# Fitting a nanobody to a mixed-charge strand surface

A protein surface built from β-strands gives a binder two things at once: shallow greasy patches to cover and charged side chains to answer. The greasy patches reward close-fitting nonpolar side chains, while the charges punish a partner of the same sign. The problem here is to satisfy both with the three loops of a nanobody, a small single-domain antibody fragment. The target is a LytTR family transcriptional regulator from *Spirosoma validum*. Every structure and every binding outcome below is computed, and none has been measured.

Target sequence: MKAVGKVFTYKPAVPLTSPLAAEEPFLFVKEDRQLIRVSLREIISLESLRDYVKITTSTQQIVTRQTLGYYEELLPGEQFLRIHRSFIVAKAKIISMTESRINVPGQMLPIGRYYKPRVLEQLQVRELL

Starting nanobody: QVQLQESGGGLVQAGGSLRLSCAASGSLSGIIISGWYRQAPGKEREFVAAIIYDGREDYADSVKGRFTISRDNAKNTVYLQMNSLKPEDTAVYYCAVIQESYMAKEYWGQGTQVTVSS

Predicted starting complex, target first:
């Protein structure tokens, strides 16, 4: 039986007039002997590196021993999209795409052949754009 | 391309020590994880230890406290110091690196035999 991680919703003390402060979901990522809090909104991409996943955010990169499939099940599917056997991207961070690539901040990532139909469907991409 | 050459394996009595070396050559920029795996006869290859580009060390539970991974960047060599060896540590030990470029690639050495007798 695999351990199942959890996504947490942070409710900050500041008033709800700040959209960034209200109900910001996050997760804990194990790094060495500690847990690092990572806001889901800051996540750009996740990359599988054999026994590790590299999580890239706007401010940092976190390498943790875990599978990409674990995160695919953990992360909300309306916000994150598996585009390749080795990559998950945050939909909100997609800058542009081609037939075979997705551009996110600092990275041009391949779309795996198996994943392409779902990627196009999920992103509602029209070929003539 | 990265080529990896392991050395330092051999026969040792239980309780003894060995140091494995993994010398890397070729195009070495972008290596983000260097590590050791092992495979005993009839078993799947299993993670042993790794050192991450930022210097963090990671170990399988079965070797924590007995094995130490280290890196000498001047020699492009990764070491595995194995102390307090047990017969269940007997395996072929493989060096592996993950290099990040356009797409991450895995490179493996040919393996070195470690045999721990009782």
């Amino acid at each position: 039986m695999k351990a199942v991680g959890k996504v947490f919703t942070y409710k900050p003390a500041v008033p709800l007039t700040s959209p960034l402060a209200a109900e910001e979901p996050f997760l804990f990522v194990k790094e060495d002997r500690q847990l690092i809090r990572v806001s889901l909104r800051e996540i750009i991409s996740l990359e599988s590196l054999r026994d590790y996943v590299k999580i890239t955010t706007s401010t940092q990169q976190i390498v943790t021993r875990q599978t990409l499939g674990y995160y695919e099940e953990l992360l909300p599917g309306e916000q994150f999209l598996r585009i390749h056997r080795s990559f998950i991207v945050a939909k909100a961070k997609i800058i542009s795409m081609t037939e075979s690539r997705i551009n996110v901040p600092g990275q041009m990532l391949p779309i795996g052949r198996y994943y392409k139909p779902r990627v196009l469907e999920q992103l509602q991409v029209r070929e003539l754009l | 391309q990265v080529q990896l050459q392991e050395s330092g394996g051999g026969l040792v009595q239980a309780g003894g020590s060995l140091r494995l070396s993994c010398a890397a050559s070729g195009s070495l920029s972008g290596i983000i994880i260097s590590g050791w795996y092992r495979q005993a006869p009839g078993k799947e290859r299993e993670f042993v230890a790794a050192i991450i580009y930022d210097g963090r060390e990671d170990y399988a539970d079965s070797v924590k406290g007995r094995f130490t991974i280290s890196r000498d960047n001047a020699k492009n060599t990764v070491y595995l110091q194995m102390n307090s060896l047990k017969p269940e540590d007997t395996a072929v030990y493989y060096c592996a690196v993950i290099q990040e470029s356009y797409m991450a690639k895995e490179y493996w050495g040919q393996g070195t035999q470690v045999t721990v007798s009782s």

Residues are counted sequentially along each chain, not by an antibody numbering scheme. On the target, L49, Y52, V63, F87 and P110 offer nonpolar or aromatic surface. E31, D32, E47 and D51 are acidic, while R50, K54 and R65 are basic. The starting nanobody is the first reference. Its modelled pose is not dependable, so the contacts of its side chains cannot be stated.

1. The first replacement is E106->Y, late in the binder's third loop (CDR3). What E106 touches in the reference is unknown. Annotation for E106->Y: predicted to be affinity-reducing. The new pose is also unreliable, so no contacts explain the result. One possibility is that the binder loses a negative charge useful near the target's basic residues. The reference stays as it was.

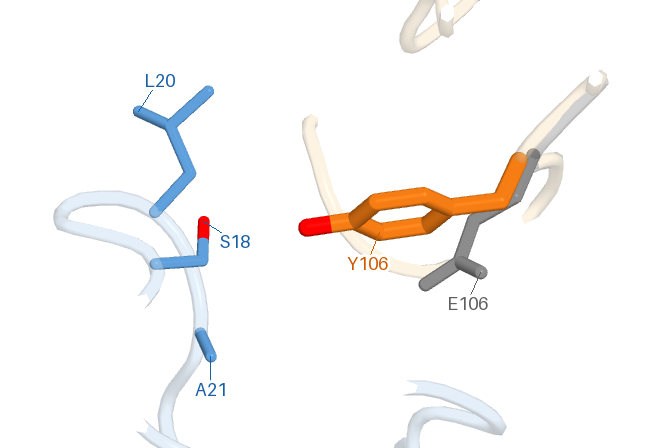
Close-up of E106->Y, the old binder laid onto the new pose, with the old side chain in gray, the new one in orange and target residues S18, L20 and A21 in blue. The close-ups each come from a single predicted structure, whose polar contacts are dashed; only those that persist from model to model count as bonds in the text.

2. Two replacements come together: A50->S in the second loop (CDR2) and Y102->F in CDR3. The first adds a hydroxyl to a small side chain; the second removes one from an aromatic ring. The old contacts of both are unknown. The grip of this variant on the target is predicted to loosen. With no trustworthy pose, neither the cause nor the share of each replacement can be assigned. The reference is unchanged.

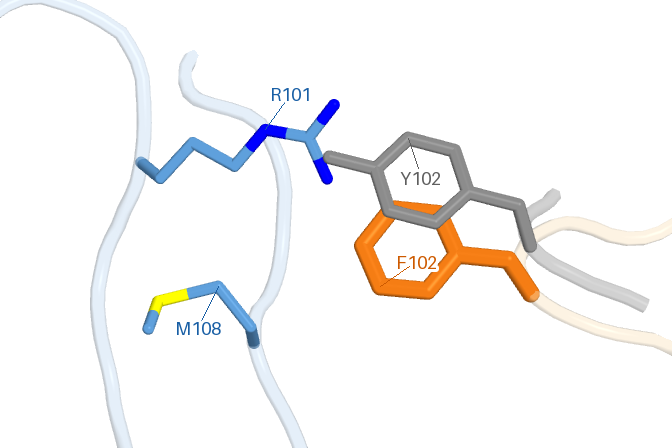
Close-up of Y102->F, with target residues R101 and M108.

3. Here Y102->L stands alone, exchanging an aromatic ring for a smaller, branched nonpolar chain. The contacts of Y102 in the reference remain unknown. All told, the Y102->L variant is predicted to bind the target more weakly. The model again gives no reliable contacts. Loss of the aromatic ring may matter, but nothing in the pose confirms it. The reference is kept.

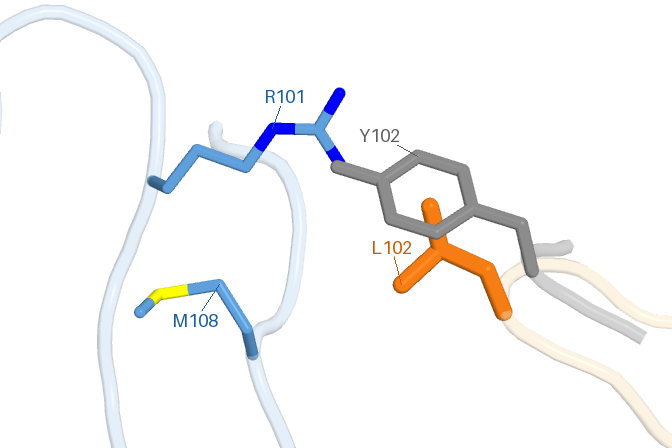
Close-up of Y102->L, with target residues R101 and M108.

4. This variant pairs I52->W in CDR2 with E100->Y in CDR3. Both new side chains are aromatic, and the second also removes a negative charge. Neither old residue has a known contact. Annotation for I52->W with E100->Y: affinity-reducing, by prediction. The pose is still uncertain. The added bulk at 52 may be hard to accommodate, though the pair does not separate that from the change at 100. The reference stands.

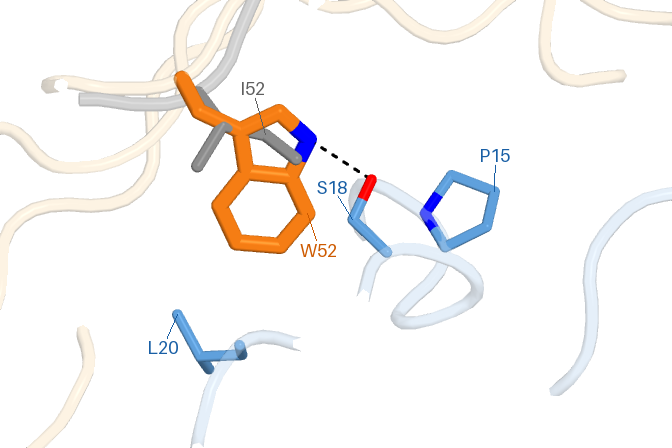
Close-up of I52->W, the old binder laid onto the new pose, with target residues P15, S18 and L20.

5. The replacement D54->N, in CDR2, keeps nearly the same size and shape but removes a negative charge. The old contacts of D54 are unknown. The predicted grip of the D54->N variant on the target tightens. The model now shows N54 lightly touching the target's E31. A neutral amide probably sits beside that acid more comfortably than a second acid would. This variant becomes the reference.

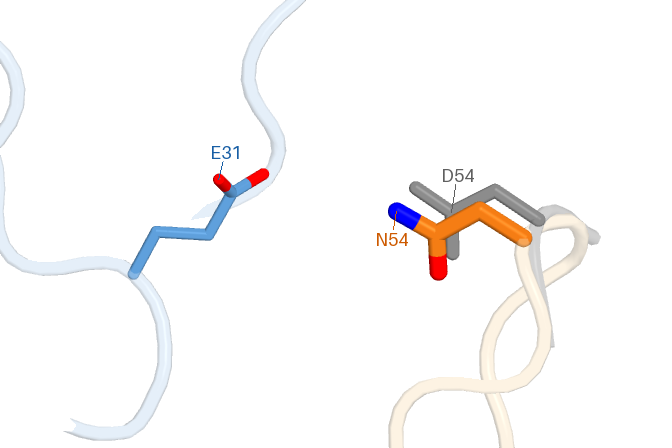
Close-up of D54->N, with target residue E31.

6. The pair is R56->D in CDR2 and Y102->F in CDR3. In the reference, R56 packs against target residues E31 and D32, forms a salt bridge with E31 and hydrogen-bonds to the backbone of V63. Y102 packs against the target's R101 and hydrogen-bonds to it. All told, this variant is predicted to bind the target no differently. D56 keeps contact with D32 but now lies near two acids of its own sign, and F102 keeps only the packing on R101. Elsewhere, the binder's D58 gains packing and a salt bridge with the target's R65, which may offset the losses. The reference is not replaced.

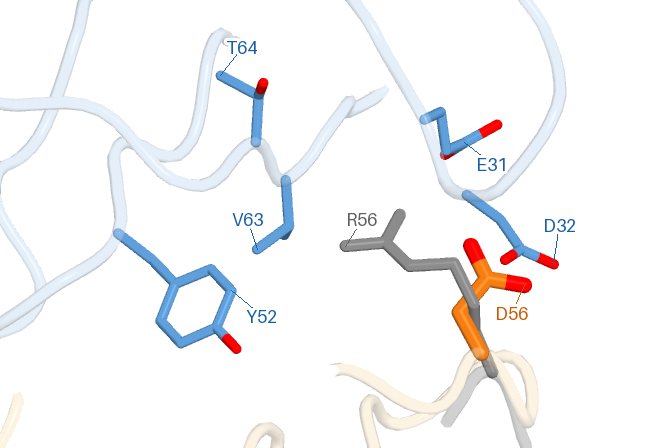
Close-up of R56->D, with target residues E31, D32, Y52, V63 and T64.

7. Two CDR3 replacements are joined, I98->T and Y102->K. In the reference, I98 packs on the target's L49, while Y102 packs on and hydrogen-bonds to R101. Annotation for I98->T with Y102->K: strongly affinity-reducing, as predicted. The dependable pose disappears, so no new contacts can be listed. A lysine facing the target's arginine would bring like charges together, a plausible cost, but the less greasy threonine may contribute as well. The earlier reference is retained.

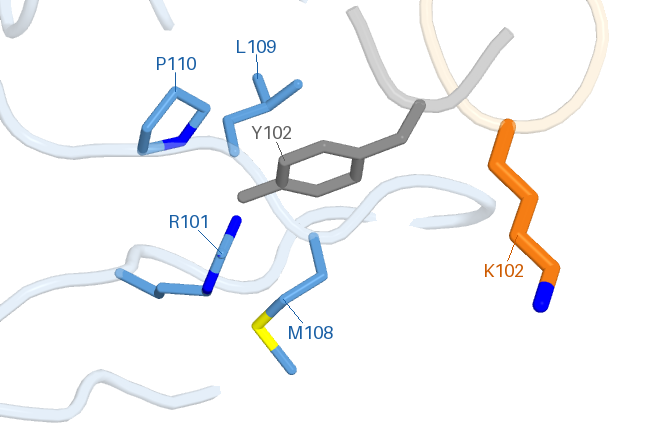
Close-up of Y102->K, with target residues R101, M108, L109 and P110.

8. Both replacements fall in CDR2: R56->V and Y59->D. R56 has the contacts already described, with E31, D32 and the backbone of V63; Y59 only grazes the target's R65. The grip of this variant on the target is predicted to tighten. V56 still packs on D32 but gives up the salt bridge and hydrogen bond. D59 keeps its light contact with R65, and D58 gains a salt bridge to the same arginine. More negative charge near R65 may help, though the pair does not show which replacement matters. This variant is the new reference.

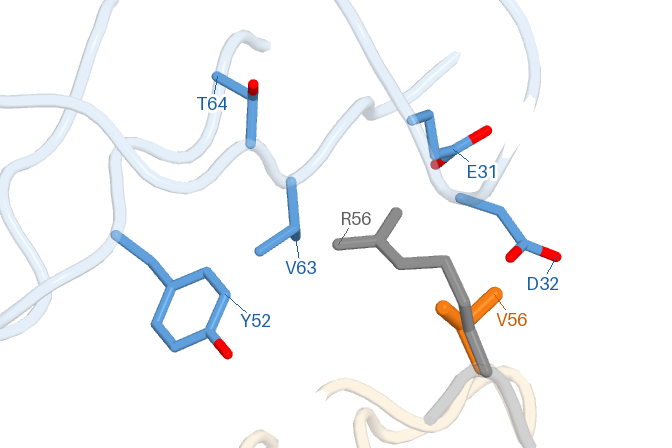
Close-up of R56->V, with target residues E31, D32, Y52, V63 and T64.

9. The CDR2 pair is A50->W and N54->R. In the reference, A50 packs on the target's Y52 and N54 lightly touches E31. All told, this variant is predicted to bind the target far more weakly. No dependable pose survives. The likelier culprit is size, since tryptophan needs much more room than alanine, whereas arginine at 54 would at least carry a charge opposite to E31. That remains an inference from a combined change. The reference holds.

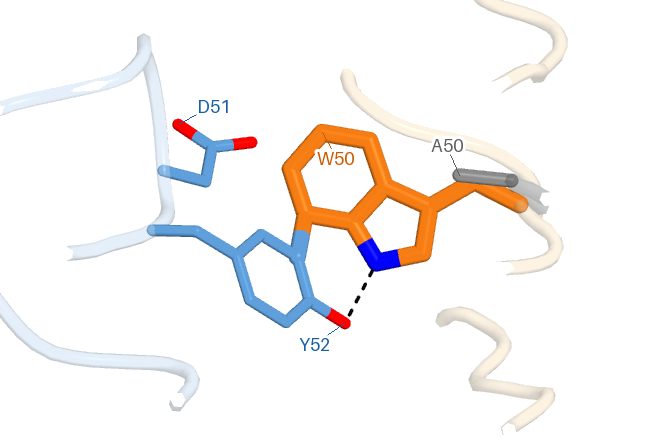
Close-up of A50->W, with target residues D51 and Y52.

10. I33->N, in the first loop (CDR1), is combined with E100->N in CDR3. I33 packs on the target's L49 and Y52. E100 forms a salt bridge with K54 but also sits near E47, an acid like itself. Annotation for I33->N with E100->N: predicted to be strongly affinity-reducing. The pose is no longer dependable. Polar asparagine suits a nonpolar contact poorly and cannot supply the charge for a salt bridge, so either change could contribute. The reference is unchanged.

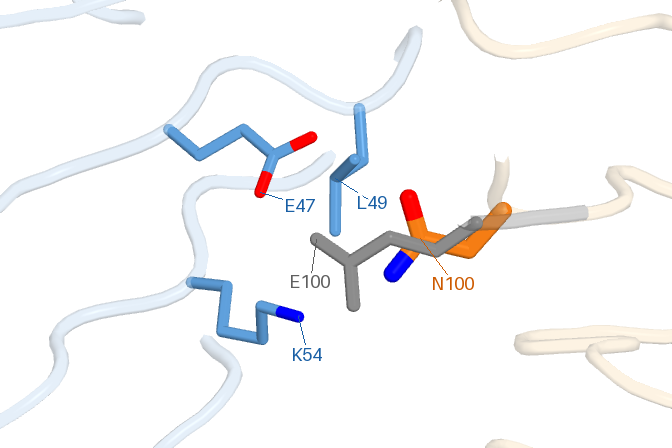
Close-up of E100->N, with target residues E47, L49 and K54.

11. Y102->I is tried alone in CDR3. Y102 packs on the target's R101 and hydrogen-bonds to it. The predicted grip of the Y102->I variant on the target neither tightens nor loosens. I102 makes no lasting contact with the target, so the tyrosine's contacts with R101 probably contribute little in this reference. The reference keeps its tyrosine.

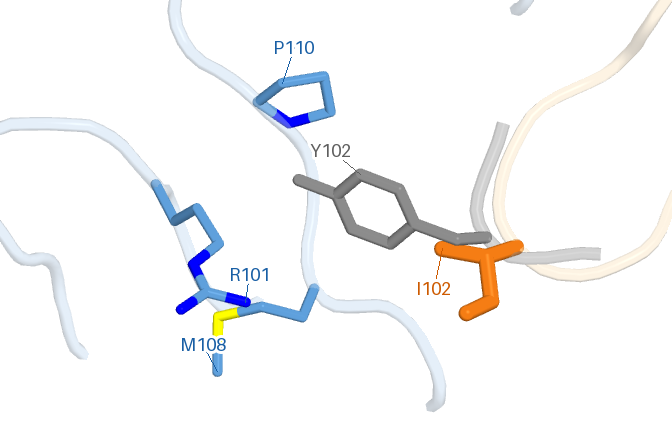
Close-up of Y102->I, with target residues R101, M108 and P110.

12. I52->V, in CDR2, shortens a nonpolar side chain by one carbon. I52 packs on the target's Y52 and V63. All told, the I52->V variant is predicted to bind the target more weakly. V52 still packs on V63 but loses Y52, and a new hydrogen bond from the backbone of the binder's D59 to R65 does not make up for it. The shorter side chain probably fills the contact less well. The reference remains.

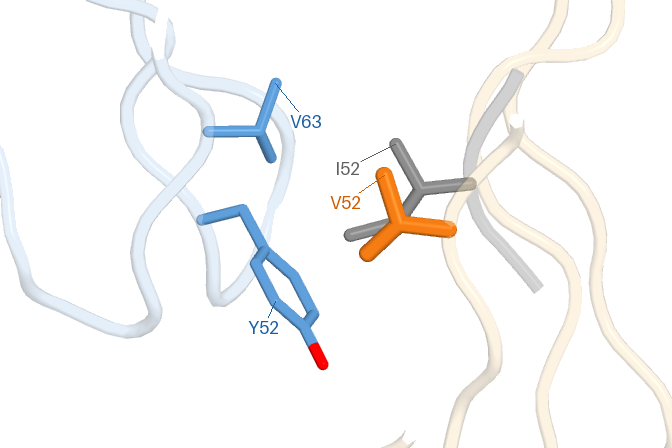
Close-up of I52->V, with target residues Y52 and V63.

13. M103->V, in CDR3, exchanges a long, flexible nonpolar side chain for a compact, branched one. M103 packs on the target's P110. Annotation for M103->V: affinity-enhancing, by prediction. V103 keeps P110 and adds H84, while the binder's E100 no longer sits close to the like-charged E47. The compact side chain may simply fit better here. This variant becomes the reference.

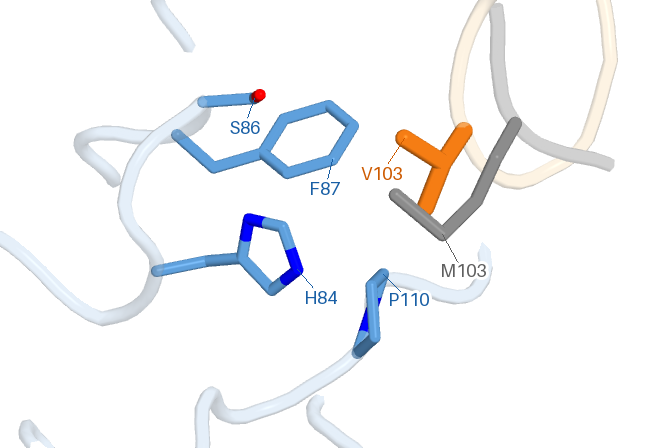
Close-up of M103->V, with target residues H84, S86, F87 and P110.

14. I33->T, in CDR1, keeps a branched shape but introduces a hydroxyl and loses nonpolar bulk. I33 packs on the target's L49 and Y52. The grip of the I33->T variant on the target is predicted to loosen greatly. The model no longer offers a dependable pose. Threonine probably covers this greasy surface too poorly. The reference is retained.

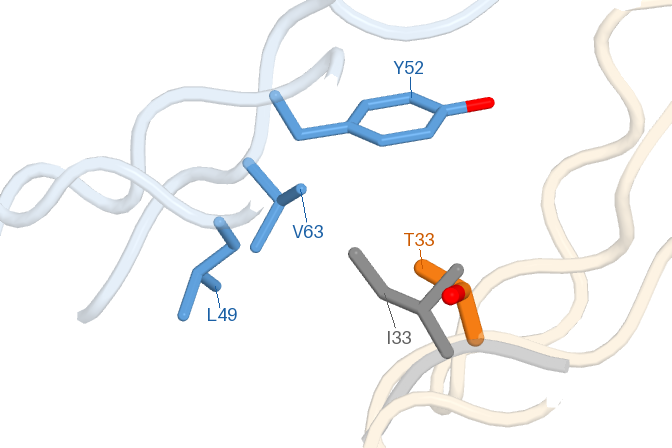
Close-up of I33->T, with target residues L49, Y52 and V63.

15. Two neighbours in CDR3 change together, V103->P and A104->S. V103 packs on the target's H84 and P110, and A104 only brushes E47 and L49. All told, this variant is predicted to bind the target more strongly. P103 packs on H84 and F87, while S104 hydrogen-bonds to E47 through both its backbone and its side chain. The binder's Y102 gains packing on Q107, though its F47 loses packing on Y52. Serine's hydroxyl offers E47 a polar partner that alanine lacks, but the pair leaves the credit shared. This variant is the new reference.

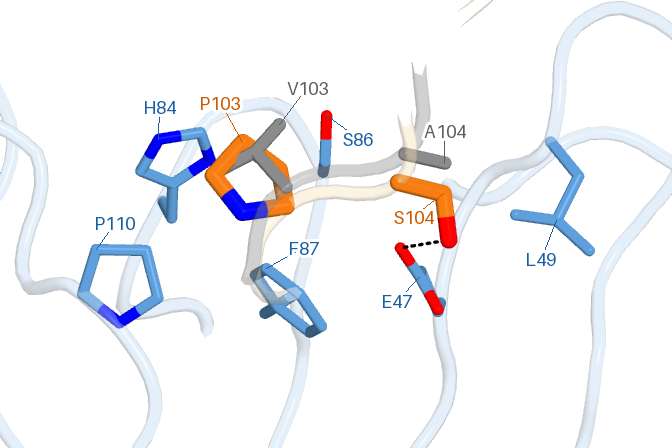
Close-up of V103->P and A104->S, with target residues E47, L49, H84, S86, F87 and P110.

16. I52->M in CDR2 is paired with S101->T in CDR3. I52 packs on the target's Y52 and V63, and S101 lightly touches E47. Annotation for I52->M with S101->T: strongly affinity-reducing, as predicted. Both new residues keep the same target contacts, so the local picture does not explain the drop. Elsewhere, the binder's Y37 loses packing on R50, N54 its hydrogen bond to E31, and Y102 its packing on Q107. F47 regains Y52, but E100 again lies near E47. A slight shift of the whole binder is possible. The reference stays.

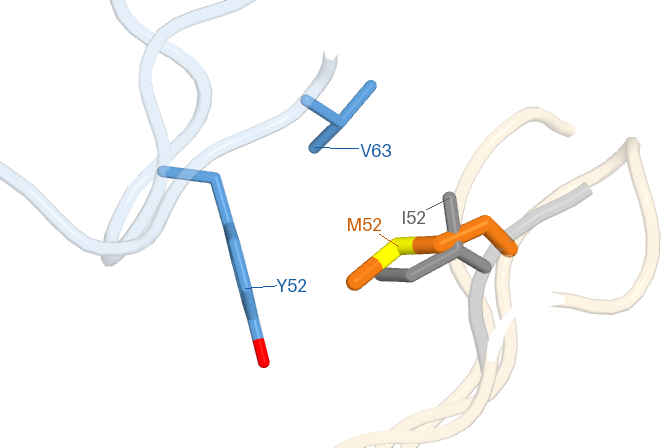
Close-up of I52->M, with target residues Y52 and V63.

17. I32->M, in CDR1, replaces a branched nonpolar side chain with a longer, more flexible one. I32 packs on the target's L49. The grip of the I32->M variant on the target is predicted to loosen. M32 packs on K54 instead, and two hydrogen bonds disappear: N54 to E31 and S104 to E47. Trading a greasy neighbour for a charged one probably suits methionine less well. The reference is kept.

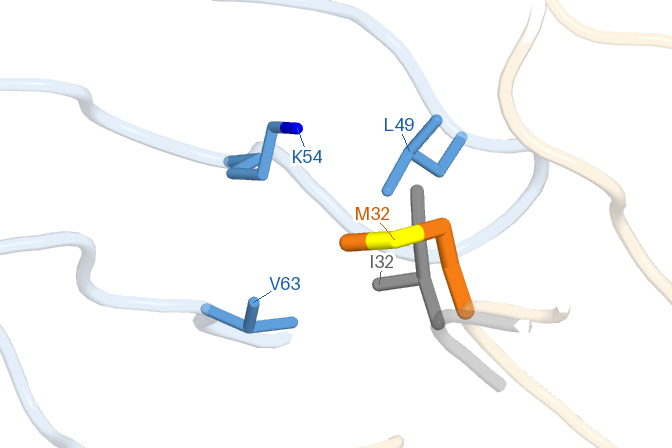
Close-up of I32->M, with target residues L49, K54 and V63.

The best design overall is therefore the variant from paragraph 15. It carries N54, V56, D59, P103 and S104, and is predicted to bind far more strongly than the starting nanobody.

Final nanobody: QVQLQESGGGLVQAGGSLRLSCAASGSLSGIIISGWYRQAPGKEREFVAAIIYNGVEDDADSVKGRFTISRDNAKNTVYLQMNSLKPEDTAVYYCAVIQESYPSKEYWGQGTQVTVSS

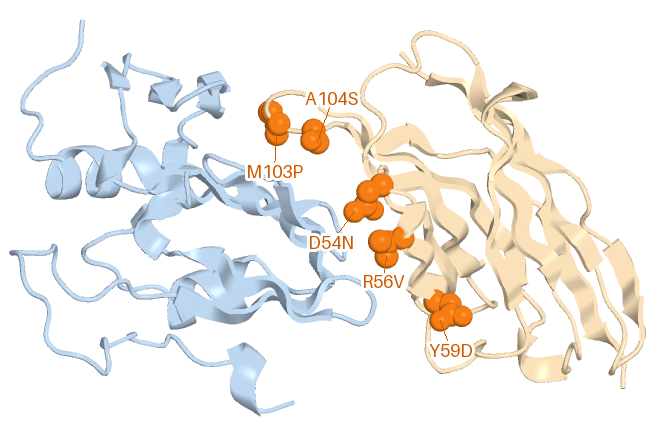
The whole final complex, with the target in pale blue, the binder in pale orange and the side chains that differ from the start as orange spheres.

What does this target want from a binder? The predictions favor a nonpolar core ringed by well-matched charges. In the core, binder residues I32, I33 and I98 cover the target's L49, with I33 also reaching Y52, and I52 covers Y52 and V63. Isoleucine is favored at 32, 33 and 52. Polar threonine at 33 is costly on its own, and at 52 even the small step to valine weakens the prediction. Position 50, against Y52, appears to need a small side chain, though tryptophan was tried only alongside another change.

Around the core, charge matters. Binder acids suit the target's basic residues: E100 pairs with K54, E106 with R50 and D58 with R65. Replacing E106 lowers the prediction, as do both changes at E100, although those came with partners. Near the target's E31, neutral N54 is favored over aspartate. At 56, valine is carried forward with D59, so their separate value is unknown.

In CDR3, compact nonpolar residues suit position 103, beside H84, and serine at 104 can hydrogen-bond to E47. Position 102 is more tolerant in some settings, but its results depend on the surrounding design. The predictions advise against polar side chains in the greasy core, excess bulk at 50 and the loss of acids that face the target's basic residues.